# Shaping a nanobody against HxsD

Our target is HxsD, a His-Xaa-Ser system protein from the Vibrionaceae, though the sequence may cover only one domain. The site combines a strand near its amino terminus with a neighboring helix, where acidic and hydrophobic side chains sit together.

Here is the target: MLIHQLEKSTFSESVVRHALYWMSPLTTWKLADEDIRWTVHFSSQDEDIILEFERLLNDYLLREKLSKKTSSYLEGISAAVLSSVEKKLSK

And here is our starting nanobody: DVQLVESGGGLVQPGGSLRLSCAASGRTFSINAMGWFRQAPGKEREFIGAIRLTLYYIYYALSEKGRFTISRDNSKNTLYLQMNSLRPEDTAVYYCAAGLPWRGLFQSSIGYWGQGTLVTVSS

Co-folded model of the target and the binder:
């Protein structure tokens, strides 16, 4: 059994859970919340599981970074535009 | 054309700690994973854990209950194995390994090995 440790400073819960969602057809897994780390247990020891999990983690990390940049930009525009109106108009 | 050199082994009492180092040199840009193995006298070589270098994520084959921790200093191409709460059964030669491009560290995927460093846990 392989145990994967992911630093919470690098991998948000969202990234980890999105990646694990797509691992479900490939292997069973368990996720544990251990202080400063996520711990993932895969039932399969196949190297392809490791490589696919890494690929998915990479993908969702990029998606998260792009989403944060886009959201920050949009929030800045919304705040500037809506300085005289209520925020619930923009979303 | 990748060289791996382990250091930090030695004699330690049960309950003690050691930090092993593995310095990588040569054409290291092609390596996607590095890891640690050990071989106790009369036993087969055992996978301990590895780090994926492209994402800096770590995985372990043995749950030593957090006794062993892998880390890496990217600026120095150095892989570390921190071993705590050592027991006599941890006595082994510890090997650093690196995988070929597009590969992990299992079975036929290993491209490079270090010479090994001996750890002896005895009172």

Everything you will see is computational: the structures are models, and a prediction, not an assay, decides each outcome. Residues are numbered sequentially along each chain, not by an antibody scheme.

At the start, the binder's CDR2 and adjoining framework lie along the target's strand, while CDR2 and CDR3 both reach the helix. Each round modifies the current lead, meaning the best design so far.

## Round 1: R52Y

The R52Y variant is predicted to engage the target far less strongly than the starting design does. Binder Arg52, in CDR2, rests against target Glu54 and forms a salt bridge with it. With tyrosine there, the binder cannot be placed reliably, plausibly because a neutral ring cannot replace that charge pairing. We keep the starting design.

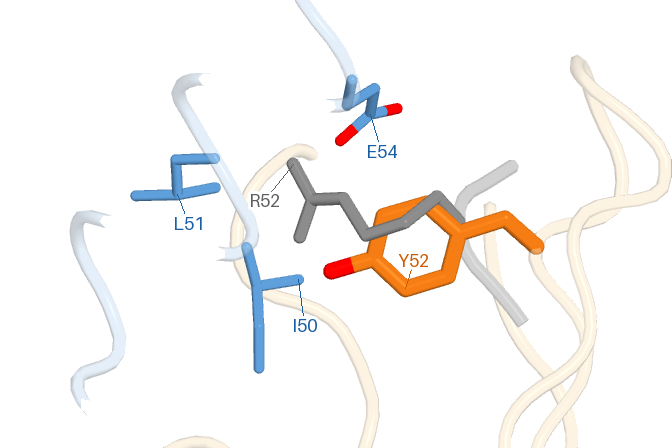
R52Y beside target Ile50, Leu51 and Glu54, with the old side chain gray, the new one orange and the target's residues blue. Only one of the repeated predictions is pictured each time, with dashes for its possible hydrogen bonds; the text counts only contacts that most of the models share.

## Round 2: L100T/W102Y

The L100T/W102Y variant gains predicted affinity and becomes the current lead. Both changes make CDR3 less hydrophobic. Binder position 100 has no steady contact before or after, while Trp102 only grazes target Leu51 and Tyr102 finds no lasting partner. Binder Gly104 even loses its backbone hydrogen bond to target Glu47. The contacts don't explain this gain, and we cannot credit either change alone.

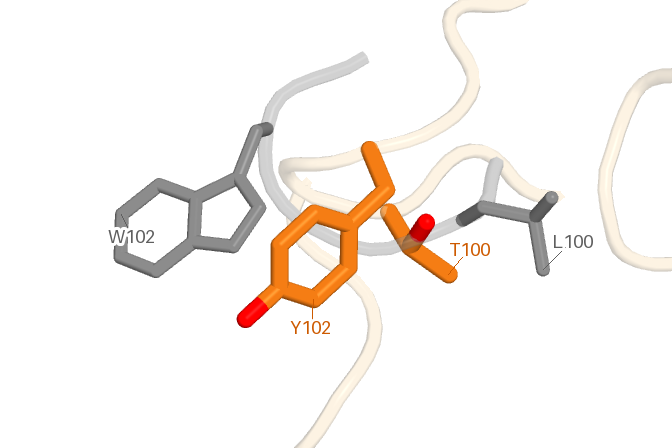
L100T/W102Y, with no target residue close enough to be drawn.

## Round 3: Y57E/L105I

The Y57E/L105I variant's modelled binding falls far short of the current lead's. Binder Tyr57, in CDR2, spans strand and helix, touching target His4, Leu6, Glu54 and Leu57. In CDR3, the backbone of Leu105 hydrogen-bonds to target Glu47.

The variant has no dependable pose. Glutamate may be unwelcome near target Glu54, and isoleucine's branching may disturb the CDR3 backbone, but we cannot separate their effects.

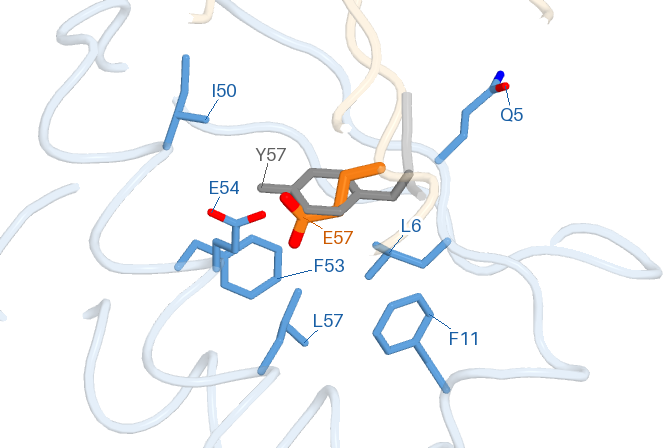
Y57E laid onto the earlier design's pose, near target Leu6, Phe11, Phe53, Glu54 and Leu57.

## Round 4: L55R

L55R yields a binder expected to grip the target far less firmly than the current lead. Binder Leu55, in CDR2, nestles against target Phe11, Glu54, Leu57, Asn58 and Leu61. Arginine leaves the complex uncertain, probably because a long, charged side chain suits this largely hydrophobic patch poorly.

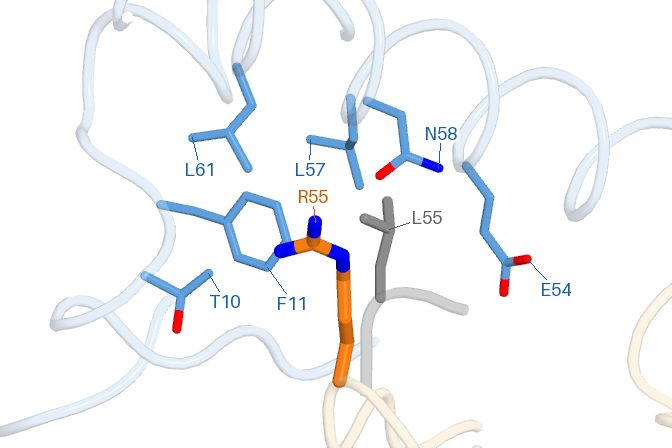
L55R among target Thr10, Phe11, Glu54, Leu57, Asn58 and Leu61.

## Round 5: Y57F

In the prediction, the Y57F variant engages the target far less strongly than the current lead does. Phenylalanine keeps the ring that lies against target His4, Leu6, Glu54 and Leu57, yet no convincing complex emerges.

Only the hydroxyl is missing. Binder Tyr57 hydrogen-bonds to target His4 in the starting design, which suggests a polar role. The current lead doesn't show that bond, however, so the explanation is tentative.

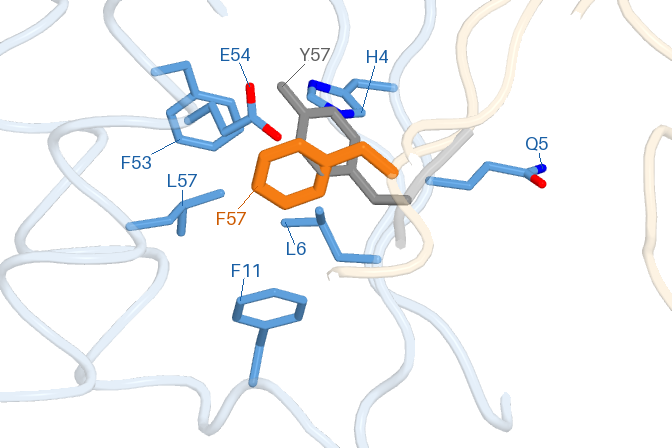
Y57F near target His4, Leu6, Phe53, Glu54 and Leu57.

## Round 6: R52A

The R52A variant loses a great deal of computed affinity relative to the current lead. Alanine offers neither the charge nor the reach that binder Arg52 brings to target Glu54, and the binder finds no clear placement. Since a small residue also fares badly, tyrosine's bulk is unlikely to be the whole story in round 1.

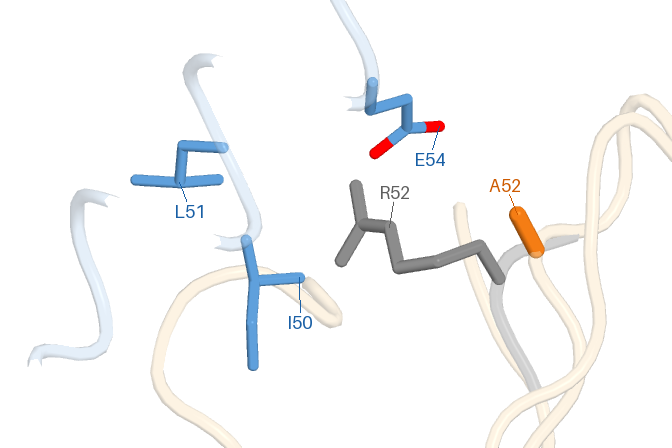
R52A beside target Ile50, Leu51 and Glu54.

## Round 7: T54K/Y57F

In predicted binding, the T54K/Y57F variant underperforms the current lead by a wide margin. Binder Thr54, in CDR2, hydrogen-bonds to target Glu54, which binder Tyr57 also touches. We might imagine lysine pairing with that acid, but there is no trustworthy pose to inspect. Y57F is very costly alone, so we learn only that lysine doesn't rescue it.

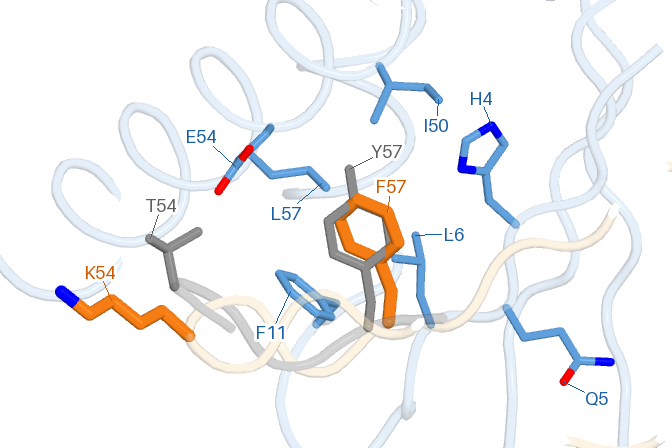
T54K/Y57F near target His4, Leu6, Ile50, Glu54 and Leu57.

## Round 8: R52Y

R52Y, now on the L100T/W102Y background, yields a binder modelled to grip far less firmly than the current lead. Again we remove the salt bridge to target Glu54, and again the pose is unresolved. The altered CDR3 apparently does not relieve the need for arginine.

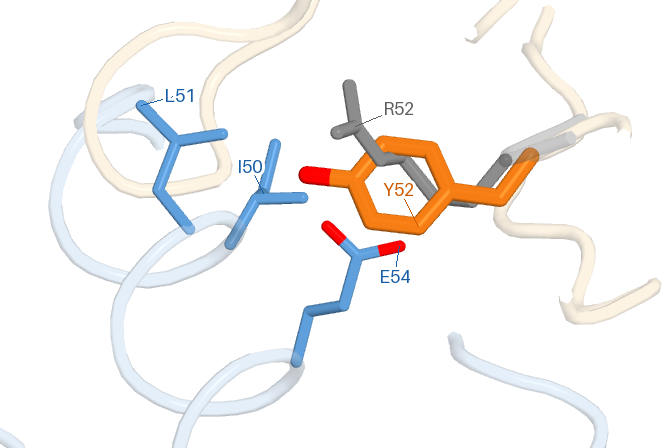
R52Y laid onto the earlier design's pose, beside target Ile50, Leu51 and Glu54.

## Round 9: L105Q

The L105Q variant is computed to engage the target far less strongly than the current lead does. Binder Gln105 leans on target Glu47 but lacks the backbone hydrogen bond that Leu105 makes to it.

Elsewhere, binder Phe47 loses contact with target Leu2, binder Leu55 with target Leu57, and binder Thr54 loses its hydrogen bond to target Glu54. A hydrogen bond gained between binder Tyr57 and target His4 doesn't compensate. Perhaps leucine holds CDR3 in a shape that seats the whole binder.

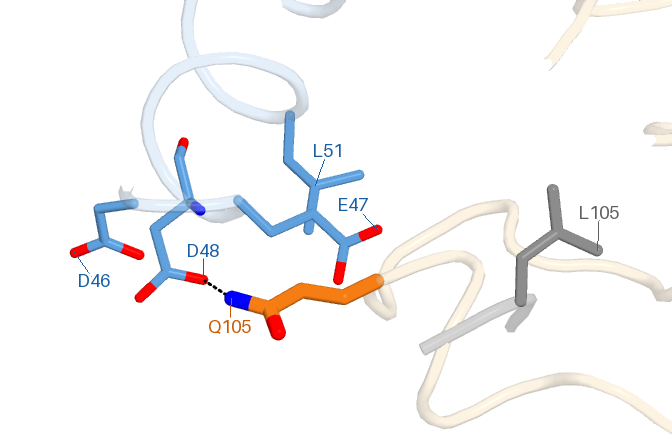
L105Q, with the old binder laid onto the new pose, near target Asp46, Glu47, Asp48 and Leu51.

## Round 10: R52L

The R52L variant loses predicted affinity against the current lead. Leucine still touches target Glu54, without the salt bridge. Binder Tyr56 now meets target Glu7, and binder Tyr57 trades contact with target Glu54 for Ile50 and a hydrogen bond to His4. Meanwhile, binder Leu55 parts from target Leu57, and binder Leu105 loses its backbone bond to target Glu47.

This loss is milder than with alanine or tyrosine, possibly because leucine mimics arginine's hydrocarbon stem.

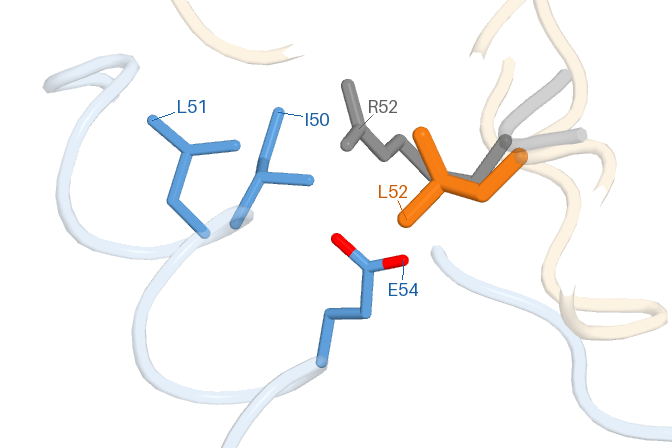
R52L beside target Ile50, Leu51 and Glu54.

## Round 11: L55D

The L55D variant's computed binding lags far behind the current lead's. Leucine's fit against target Phe11, Leu57 and Leu61 gives way to an uncertain complex. Aspartate is costly to bury and may also repel target Glu54. With both charges faring badly here, hydrophobic packing looks like the requirement.

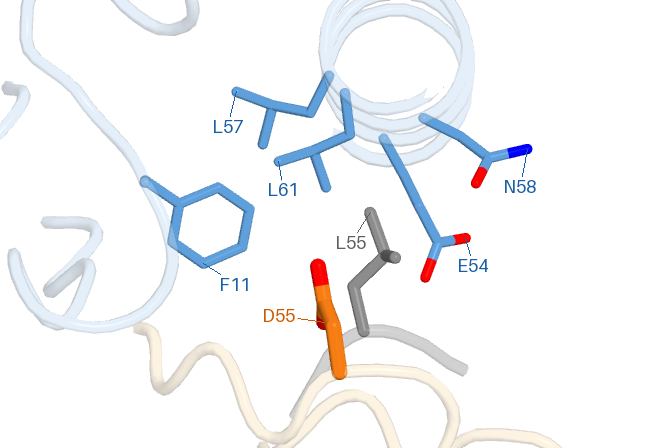
L55D laid onto the earlier design's pose, among target Phe11, Glu54, Leu57, Asn58 and Leu61.

## Round 12: R52N

R52N yields a binder predicted to hold the target far less firmly than the current lead. Asparagine can form hydrogen bonds, but it is short and neutral, and no reliable pose appears. Polarity alone seems a poor substitute for arginine's packing and salt bridge at target Glu54.

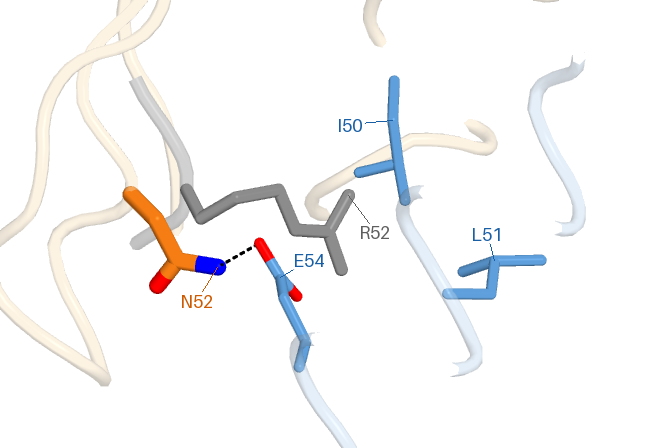
R52N beside target Ile50, Leu51 and Glu54.

## Round 13: T54S

The T54S variant is predicted to engage the target far more strongly than the current lead does, so we carry it forward. Serine keeps the hydrogen bond to target Glu54 while shedding a methyl group. Binder Arg52 and Tyr57 both gain contact with target Ile50, and Tyr57 hydrogen-bonds to target His4, although binder Tyr59 leaves target Leu2. The smaller side chain may let CDR2 settle more snugly.

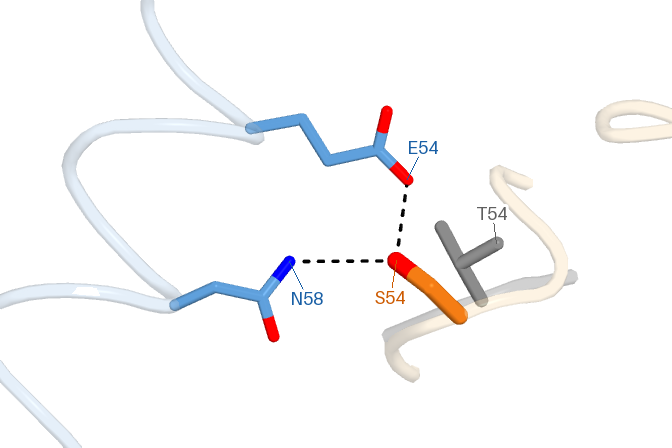
T54S beside target Glu54 and Asn58.

## Round 14: I58L

The I58L variant gains modelled affinity and takes over as the current lead. With either residue, this CDR2 position hydrogen-bonds to target Gln5, backbone to backbone. The unchanged contact doesn't explain the improvement, though moving the side chain's branch point might ease packing within the binder.

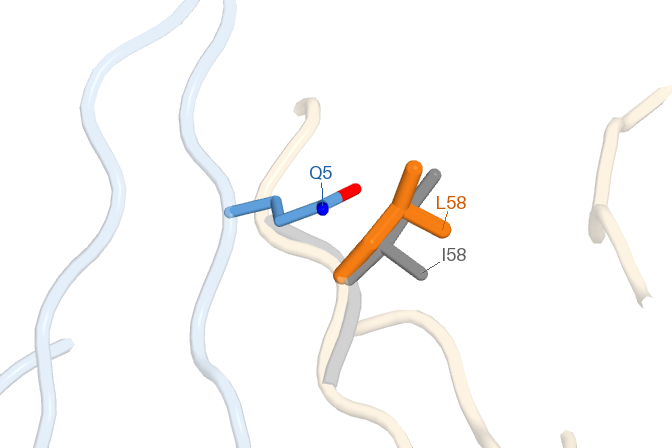
I58L beside target Gln5.

## Round 15: Y57L

The Y57L variant greatly underperforms the current lead in predicted binding. By now, binder Tyr57 hydrogen-bonds to target His4 and lies against His4, Leu6, Ile50, Phe53, Glu54 and Leu57. Leucine has neither ring nor hydroxyl, and the binder's placement becomes doubtful. Hydrophobicity alone appears insufficient here.

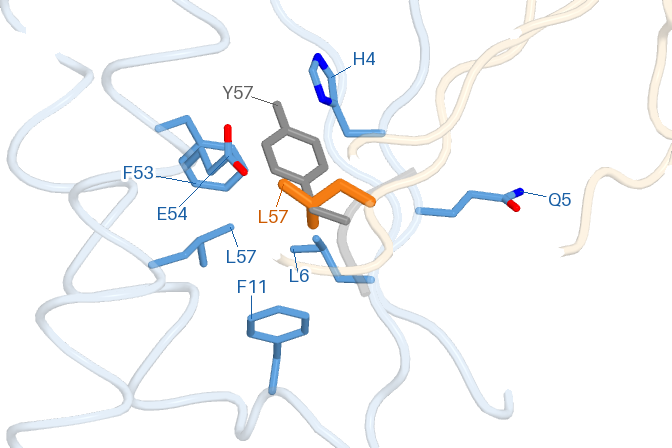
Y57L near target His4, Leu6, Phe53, Glu54 and Leu57.

## Round 16: Y56N

Y56N yields a binder expected to grip about as firmly as the current lead, which stays in place. Binder Tyr56, in CDR2, only brushes target Gln5, Leu6, Glu7 and Phe11, and asparagine brushes just Gln5. A hydrogen bond between binder Ser54 and target Asn58 disappears at no evident cost. Position 56 seems peripheral.

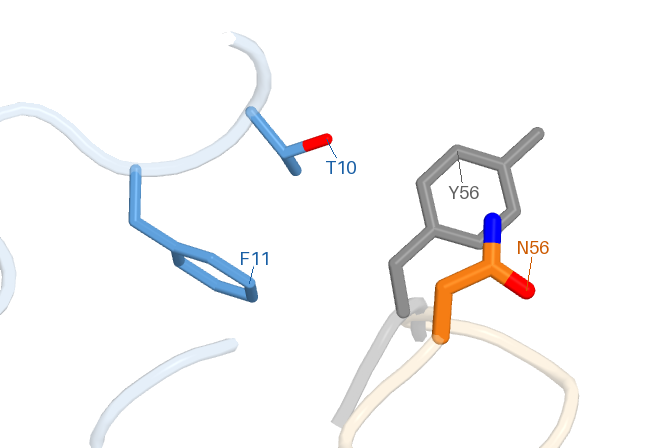
Y56N near target Thr10 and Phe11.

## Round 17: Y57F

The Y57F variant, now carrying T54S/I58L, is modelled to engage the target far less strongly than the current lead does. This time the lead does show binder Tyr57 hydrogen-bonding to target His4, and removing the hydroxyl again leaves no credible pose. That supports the inference that the hydroxyl helps anchor the ring between strand and helix.

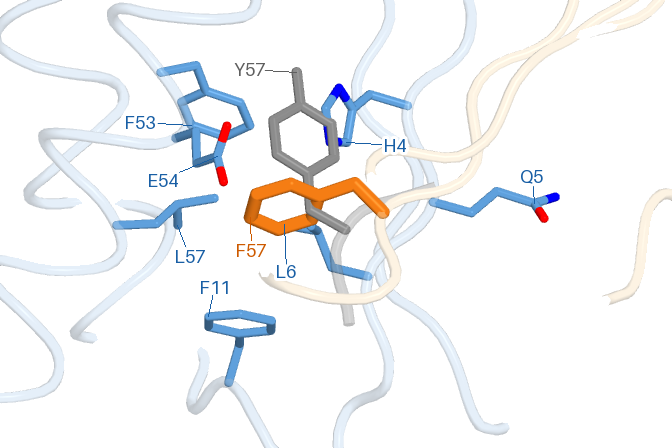
Y57F among target His4, Gln5, Leu6, Phe11, Phe53, Glu54 and Leu57.

## What this target wants

The best design in the series carries L100T/W102Y/T54S/I58L. Its predicted binding is far better than the start's, and its interface is modelled with confidence.

Here is its sequence: DVQLVESGGGLVQPGGSLRLSCAASGRTFSINAMGWFRQAPGKEREFIGAIRLSLYYLYYALSEKGRFTISRDNSKNTLYLQMNSLRPEDTAVYYCAAGTPYRGLFQSSIGYWGQGTLVTVSS

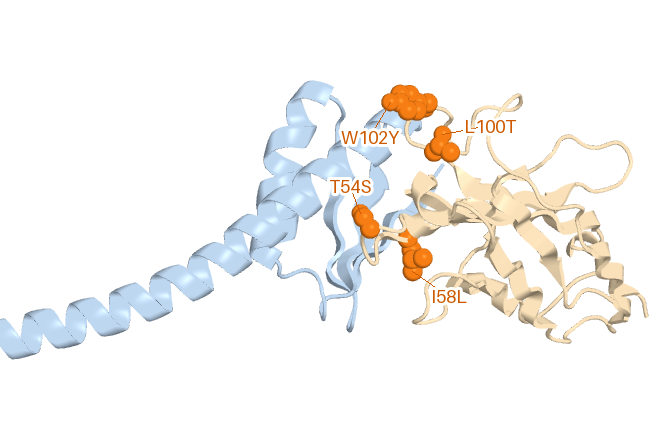
The whole final complex, with the target pale blue, the binder pale orange and side chains that differ from the start as orange spheres.

The predictions favor an interface centered on CDR2. They call for arginine at binder position 52 to pair with target Glu54, and a small serine at 54 to hydrogen-bond with target Glu54 and Asn58. They favor leucine at binder position 55, against target Phe11 and Leu57, and tyrosine at 57, with both ring and hydroxyl, between strand and helix.

Along the strand, binder Leu58, Tyr60 and Leu62 make backbone hydrogen bonds to target Gln5, Ile3 and Met1, respectively. Binder Phe47 and Phe106 cover target Leu2, binder Tyr59 meets target His4 and Ile50, and the backbones of binder Leu105 and Phe106 hold target Glu47. Of these binder positions, only 58 and 105 are varied, and leucine is preferred at both. Binder Thr100 and Tyr102 are favored as a pair, while position 56 tolerates asparagine.

To preserve predicted binding, avoid giving up the binder's charge at 52, adding charge at 55, replacing tyrosine at 57 even with phenylalanine, or putting glutamine at 105.